A nanobody against a putative gammaproteobacterial membrane or exported protein

The binder covers a surface made of an exposed strand and the neighbouring helices and loops. The target is a putative inner membrane or exported protein from Gammaproteobacteria. Every structure and outcome here is computed, and no binding has been measured.

Target sequence: MSMTADKLAGLLESKGMTIFTRVKHSDSAKKVGVELRPTELIIFGNPKVGSPLMACNQSVAIDLPQKALIMEDDQGEVWLVYNSPSYLAARHHIEGCDKVLSKVEGALANFAKGATQ

Starting nanobody: QVQLQESGGGLVQPGGSLRLSCAASGRISSDYAVSWFRQAPGKEREFVAVASWGGGRTFYADSVQGRFTVSRDDAKNTVYLQMNSLKPEDTAVYYCAIVLGGMVLIRVGYWGQGTQVTVSA

In silico complex, binder last:
Amino acid sequence: MSMTADKLAGLLESKGMTIFTRVKHSDSAKKVGVELRPTELIIFGNPKVGSPLMACNQSVAIDLPQKALIMEDDQGEVWLVYNSPSYLAARHHIEGCDKVLSKVEGALANFAKGATQ
Amino acid sequence: QVQLQESGGGLVQPGGSLRLSCAASGRISSDYAVSWFRQAPGKEREFVAVASWGGGRTFYADSVQGRFTVSRDDAKNTVYLQMNSLKPEDTAVYYCAIVLGGMVLIRVGYWGQGTQVTVSA
């Protein structure tokens, strides 16, 4: 669990991304007596990636910076989860920024690949 | 819970076509989609395409735009990647990953065998 999150954080930094925060939800849940399987959210980005998306539709900023969730399921398997740029485009009614969206999709996929291998 | 199986790869000449399948099994939400990736020998895995859930938009990597098309057969729980005008640069092992609720879900340590596509003269 933490190995995957640490690996992702390292990859993000090596590629010039800022780690804004790591939200350790299961640690916080433990402090209030709630049992939660390992769950960590990494919030990351930089203006070169986020600004072109916001130029497509300013409202996408509510879903930025990008984030990746690392979580353990009830079978003990670890997952890396992130919002698809195609979902963000649908949510924010973006209809003209296919190159930007495709580049963001590729960048997220590469980070996910590196962190899950 | 859900399992994806890639198939449909093969050997083809430049300019040829192949259709890859990503068949889903297990307990599956009817609103899932898939994201396609590929990895050539000695290279990083790269994004190929993602079929948008419910929105009718499909996003493609620049290198395949206009040549590859994603479609789906809901009755078979299968998503297809139609690859036309194939080039030697498309040679890679192709993988699919689950998209659920607009999120791409990658299981750590599980990438399956994928399906090999080889484009050579």
């Amino acid at each position: 669990m933490s190995m995957t999150a640490d690996k992702l954080a390292g990859l993000l930094e090596s590629k010039g991304m800022t780690i804004f925060t790591r939200v350790k939800h299961s640690d916080s849940a433990k402090k209030v007596g709630v049992e939660l399987r390992p769950t960590e959210l990494i919030i990351f980005g930089n203006p070169k990636v986020g600004s072109p998306l916001m130029a497509c539709n300013q409202s996408v900023a509510i879903d930025l910076p990008q984030k990746a969730l690392i979580m353990e399921d009830d079978q003990g398997e670890v997952w890396l989860v992130y919002n698809s740029p195609s979902y963000l485009a649908a949510r924010h009614h973006i209809e003209g920024c296919d190159k930007v969206l495709s580049k963001v999709e590729g960048a997220l996929a590469n980070f996910a690949k590196g962190a899950t291998q | 819970q859900v399992q994806l199986q890639e198939s449909g790869g093969g050997l083809v000449q430049p300019g040829g076509s192949l259709r890859l399948s990503c068949a889903a099994s297990g307990r599956i939400s009817s609103d899932y989609a898939v994201s396609w990736f590929r990895q050539a020998p000695g290279k990083e895995r790269e994004f190929v395409a993602v079929a948008s859930w419910g929105g009718g938009r499909t996003f493609y990597a620049d290198s395949v735009q206009g040549r590859f098309t994603v479609s789906r057969d809901d009755a078979k729980n299968t998503v297809y990647l139609q690859m036309n005008s194939l080039k030697p640069e498309d040679t890679a092992v192709y993988y699919c990953a689950i998209v659920l609720g607009g999120m791409v879900l990658i299981r750590v340590g599980y990438w399956g065998q994928g399906t090999q596509v080889t484009v050579s003269a």

Numbering is sequential along each chain. The binder's CDR3 pairs backbone to backbone with the target from V78 to S84, while CDR2 and the framework meet the helices. Each variant is built on and compared with the reference, the best design so far. Mutations are always in the binder.

G102H+L105I changes two CDR3 residues: G102 makes a backbone hydrogen bond with target S84, and L105 packs on target W79 and V81. In complex with the target, this variant is predicted to lose much affinity. Both sets of contacts persist, and H102 also touches target Y87, so no lost contact explains the drop.

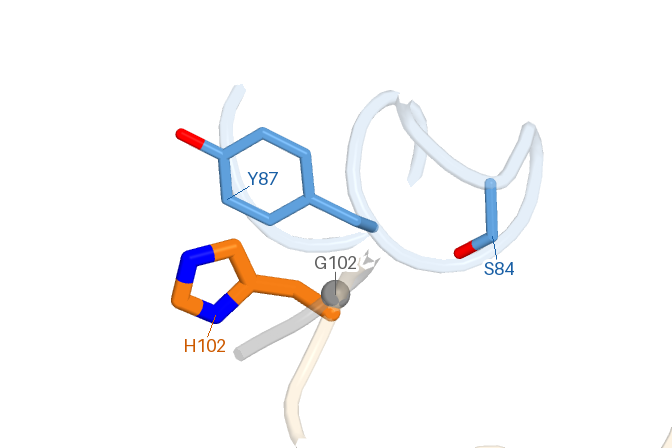
G102H beside target S84 and Y87, with the old side chain gray, the new one orange and target residues blue. Here and below, any dashes link polar atoms that lie close in one sampled model; a bond that most other predictions lack is treated as absent in the text.

G102T+V104I alters the same glycine along with V104, which pairs with the backbone of target Y82 and packs on Y82 and S84. The pair is expected to weaken the complex. I104 keeps those contacts, and T102 reaches target Y87. Crowding is possible, but either mutation could be responsible.

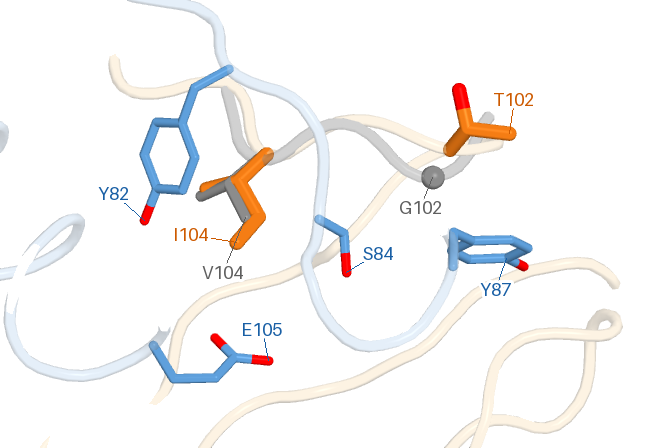
G102T+V104I with target Y82, S84 and Y87.

M103I replaces a methionine lying on target V81. In predicted binding it is superior to the reference, and it is carried forward. I103 still touches V81, while binder V50 and R57 gain contacts with target S86. Isoleucine favors strand conformations and may steady this stretch of CDR3.

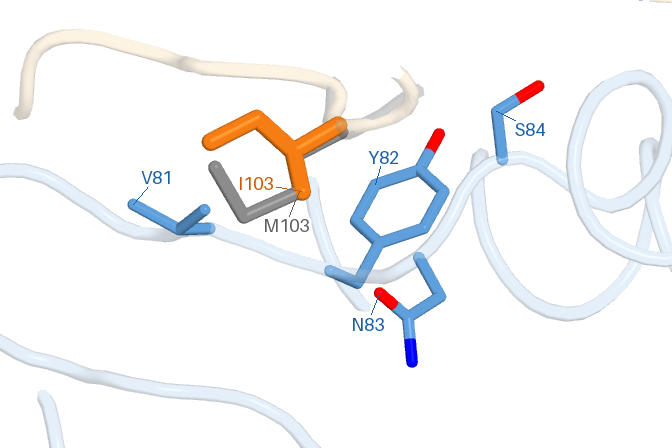
M103I with target V81 through S84.

G102K puts a long, charged side chain on the glycine bonded to target S84. The predicted loss of affinity is large. No reliable bound arrangement emerges, which suggests that this position cannot accommodate lysine.

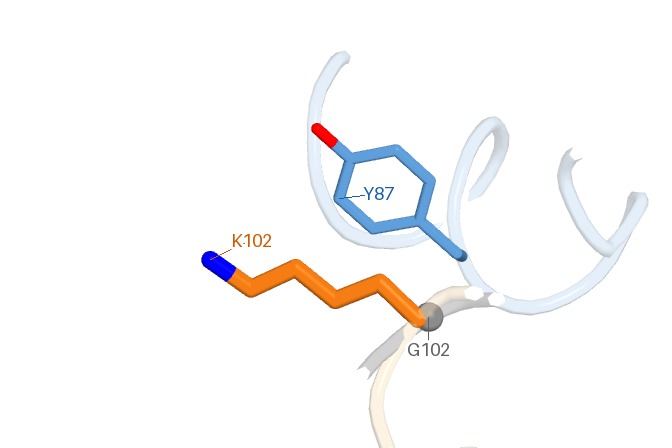
G102K near target Y87.

G56L+L105T changes a CDR2 glycine that grazes target S86, Y87 and A90, and the leucine on target W79 and V81. It is expected to leave the complex about as strong, so the reference stays. L56 packs on S86 and Y87, and T105 keeps leucine's partners. Both may be tolerated, or their effects may cancel.

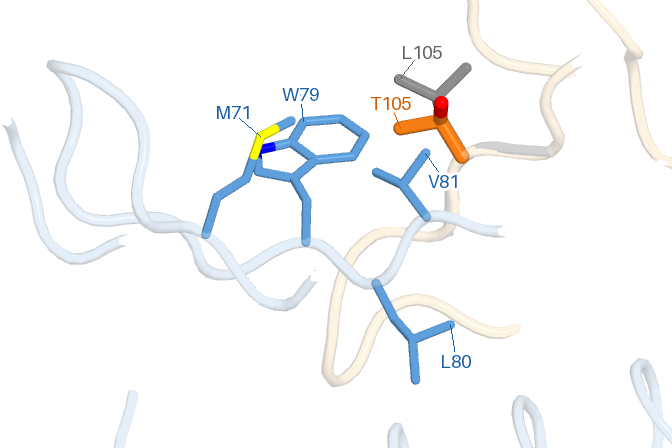
L105T with target M71, W79 and V81.

V50K+G102V replaces the valine resting on target S86 and the glycine bonded to target S84. Its predicted binding is far inferior to the reference's. The binder finds no convincing placement; a buried charge at 50 or a branched side chain at 102 could each be the cause.

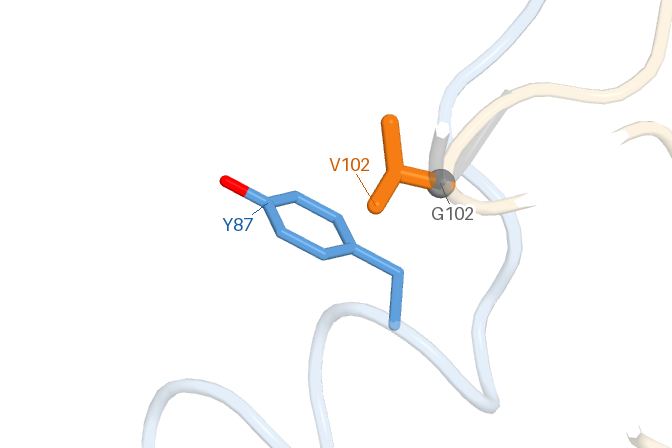
G102V near target Y87.

V108S shrinks a valine that packs on target T4, V78 and T116 and pairs with the V78 backbone. The change is predicted to be roughly neutral for affinity and is not kept. Serine loses only the T4 contact, so a hydrophobic side chain seems unnecessary here.

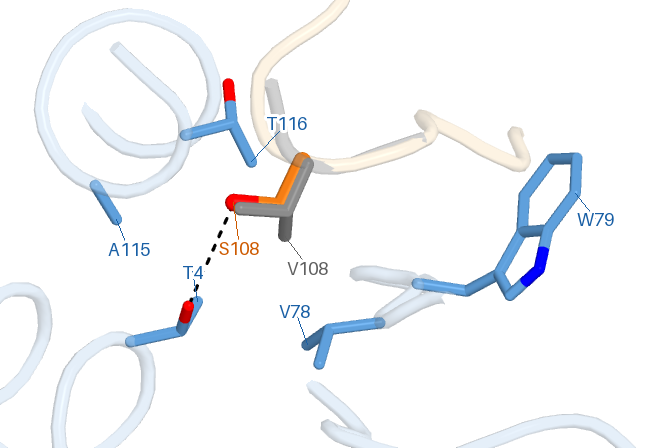
V108S with target T4, V78 and T116.

G102T now alters the glycine at target S84 on its own. It is expected to weaken the complex. The backbone bond survives, and threonine touches target Y87. Perhaps the space is too tight for a side chain, or the loop needs a backbone shape that favors glycine.

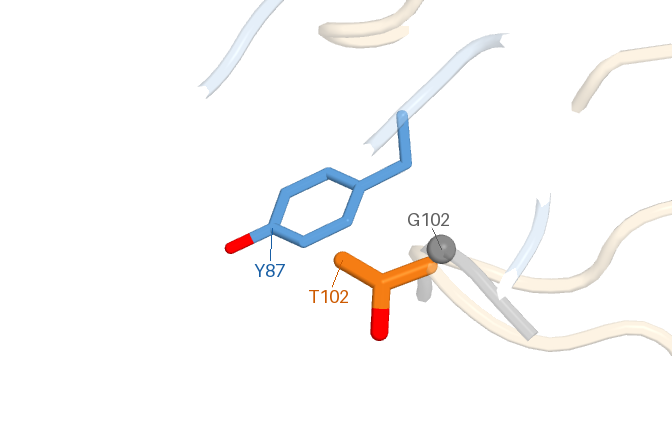
G102T near target Y87.

S52A+R57K changes two CDR2 residues. S52 has no lasting contact, whereas R57 forms a salt bridge with target D98, hydrogen-bonds to target S86 and the backbone of I94 and G96, and packs on A89 and A90. Predicted binding is inferior to the reference's. A52 only brushes S86, and K57 holds no stable contact. Lysine keeps the charge but probably cannot replace arginine's several hydrogen-bond donors, though S52A may contribute.

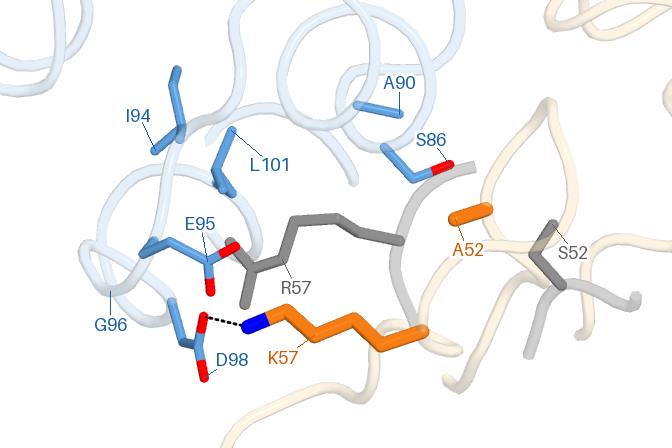
S52A+R57K with target S86, I94, G96 and D98.

G102N+L105I changes the glycine at target S84 and the leucine on target W79 and V81. The model indicates a large fall in affinity. The old contacts remain, and binder R107 even gains a salt bridge with target E77. N102 meets target Y87, as histidine and threonine did, making it a likely suspect, although L105I is not tested alone.

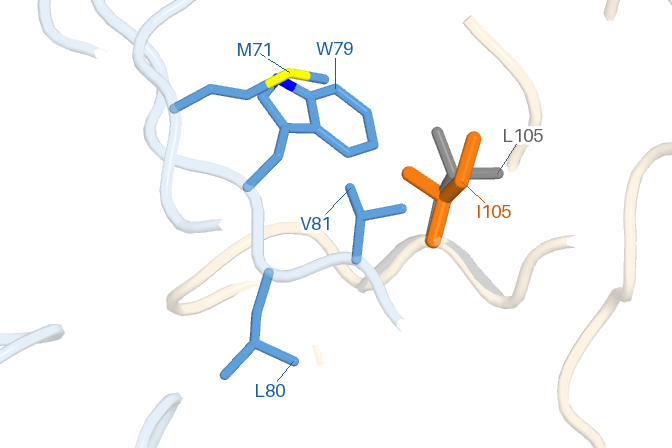
L105I with target M71, W79 and V81.

G102L+V104I enlarges the residues paired with target S84 and Y82. It is expected to weaken the complex greatly. No dependable bound structure results, consistent with a lack of room at 102, though I104 may share the blame.

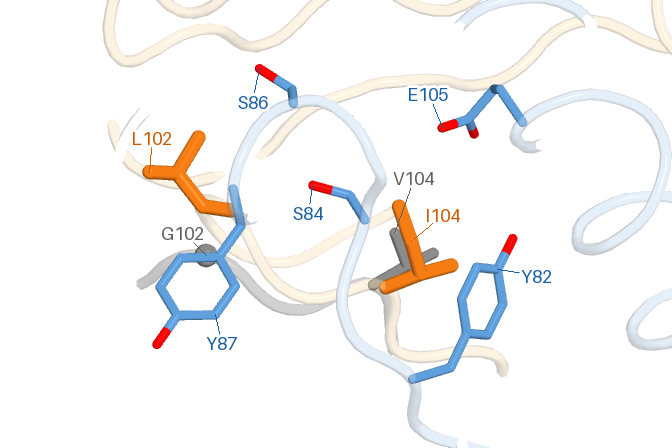
G102L+V104I with target Y82, S84 and Y87.

G55D+V104A changes a CDR2 glycine that skims target A90 and the valine on target Y82 and S84. In predicted binding it falls far below the reference. The pose is again uncertain. Alanine would remove packing from the paired strand, and aspartate may be poorly placed, but the two effects cannot be separated.

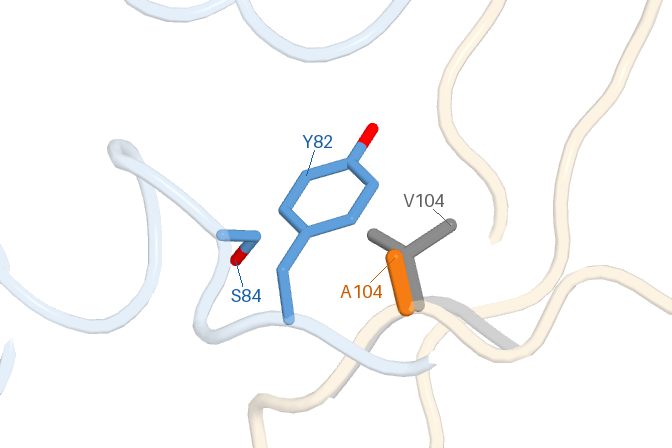
V104A with target Y82 and S84.

G55L+V108E changes that glycine near target A90 and the valine on target T4, V78 and T116. The variant is predicted to enhance affinity and becomes the reference. L55 packs on target Y87, while E108 keeps the backbone pairing and hydrogen-bonds to T4. Covering an aromatic ring and adding a polar contact are both plausible sources of the gain.

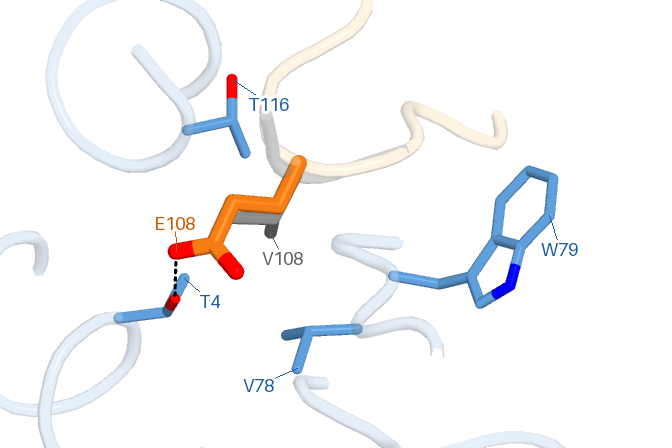
V108E with target T4, V78 and T116.

Y32D+I106M replaces a CDR1 tyrosine with no consistent target contact and an isoleucine that pairs with target L80 and packs on T116. It is expected to strengthen the complex, and both mutations are kept. M106 retains the pairing and reaches target A112 and K113, perhaps because its longer, flexible chain fits against that helix. D32 makes no steady contact, so any effect it has is probably indirect.

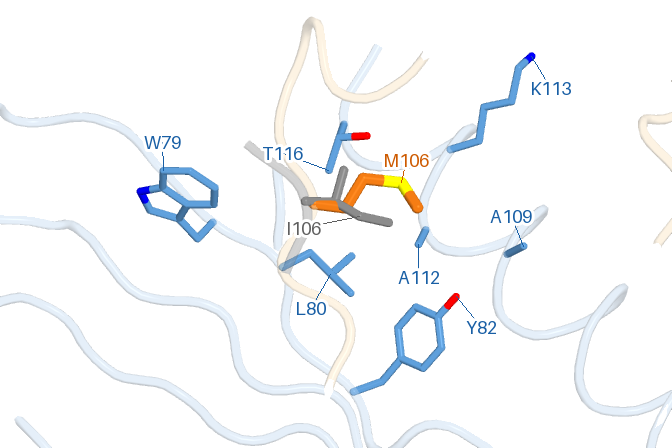
I106M with target L80, A112, K113 and T116.

V50I+R107P changes the valine on target S86 and the arginine on target W79. Its predicted binding is far inferior to the reference's. Both contacts persist, but binder M106 loses target K113. Proline may distort the paired strand, although the extra bulk at 50 could also matter.

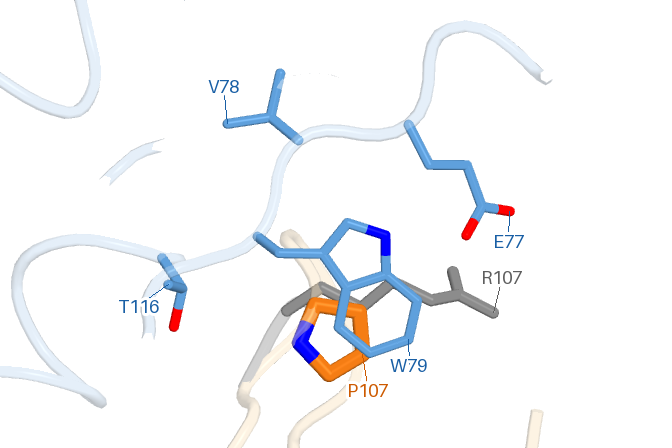
R107P with target E77, V78 and W79.

R57F+E108Q replaces the arginine bridging to target D98 and the glutamate, which in this reference only grazes target T116. The computed loss of affinity is large. Q108 makes hydrogen bonds to target T4, V78, T116 and Q117, but F57 merely packs on target S86 and A90. Losing arginine's polar network probably outweighs those additions.

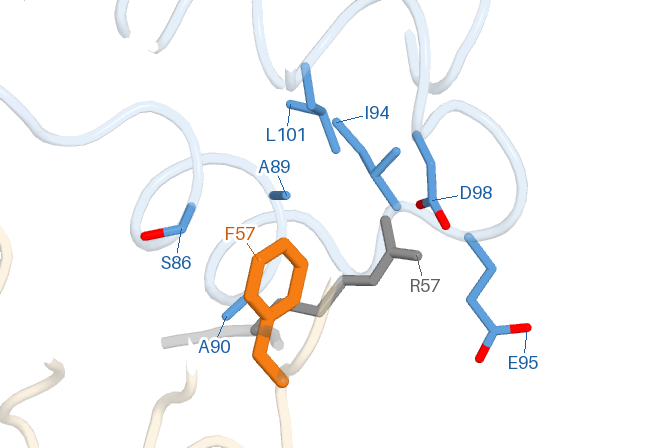
R57F with target S86, A90, I94 and D98.

R57N+E108M changes the same arginine at target D98 and glutamate near target T116. It is expected to leave the complex much weaker. M108 packs on target V78 and T116. N57 preserves the bonds to target S86 and I94 but loses G96 and the salt bridge, suggesting that both reach and charge matter at 57.

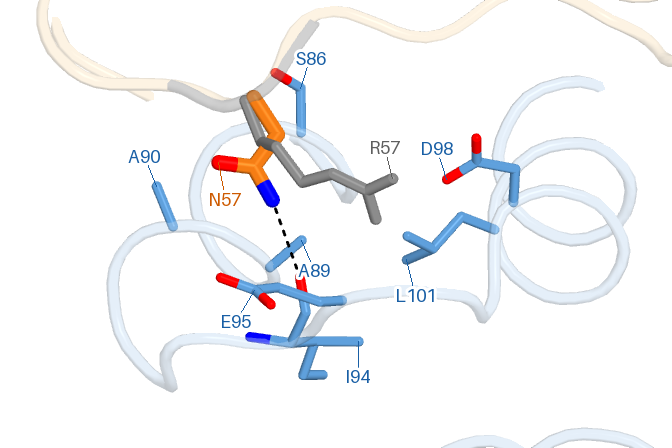
R57N with target S86, I94 and D98.

V104I+E108Q alters the valine on target Y82 and the glutamate near target T116. In predicted binding it is inferior to the reference. I104 adds packing on target S84, and Q108 again makes several hydrogen bonds, while binder M106 loses target K113. The contacts give no clear explanation, and more of them need not mean a better design.

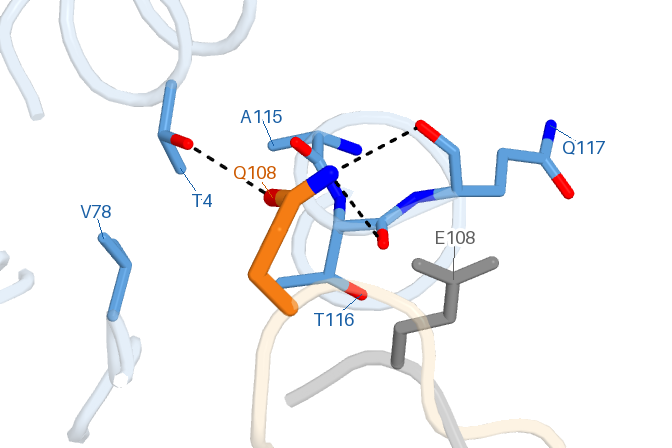
E108Q with target T4, V78, T116 and Q117.

L55G+M106I restores two starting residues, removing the leucine on target Y87 and the methionine on target A112 and K113. The predicted reduction in affinity is large. G55 hardly reaches Y87, and I106 returns to target T116. At least one of L55 and M106 therefore seems important, though their shares are unknown.

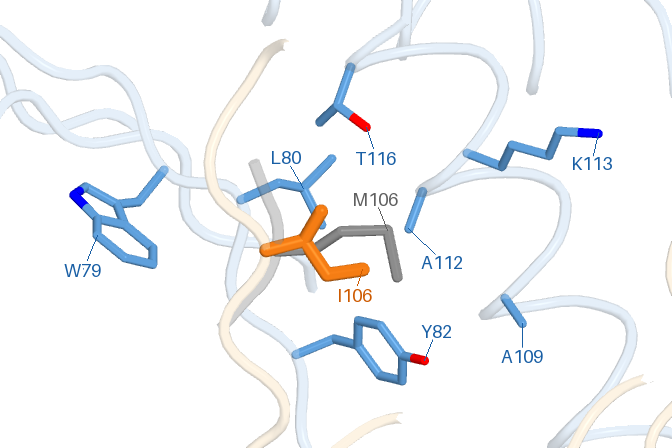
M106I with target L80, A112, K113 and T116.

The best design overall is Y32D+G55L+M103I+I106M+V108E. It is predicted to bind far better than the start, with a confidently modelled interface.

Final nanobody: QVQLQESGGGLVQPGGSLRLSCAASGRISSDDAVSWFRQAPGKEREFVAVASWGLGRTFYADSVQGRFTVSRDDAKNTVYLQMNSLKPEDTAVYYCAIVLGGIVLMREGYWGQGTQVTVSA

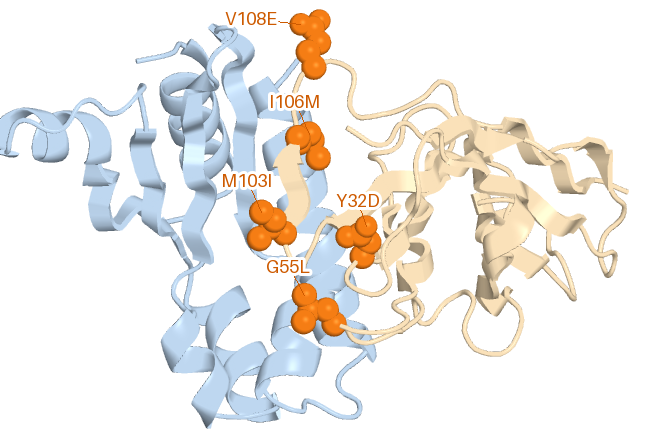
The final complex, with the target pale blue, the binder pale orange and side chains that differ from the start as orange spheres.

The predictions favor a binder whose CDR3 pairs with the target strand, with glycine at 102 opposite target S84, isoleucine at 103 on V81 and valine at 104 on Y82. They favor arginine at 57, which combines a salt bridge to target D98 with hydrogen bonds to the nearby backbone. Hydrophobic reach also appears useful, from leucine at 55 to target Y87 and methionine at 106 to target A112 and K113, although these were only tested alongside other mutations. Binder F37, F47, F59 and W111 cover the target's helices but were never varied, and position 108 accepts polar residues.

The clearest things to avoid are a side chain at 102 and the loss of arginine at 57. With less certainty, because they came in pairs, the predictions also disfavor proline at 107, aspartate at 55, isoleucine at 105, and replacing the valines at 50 and 104.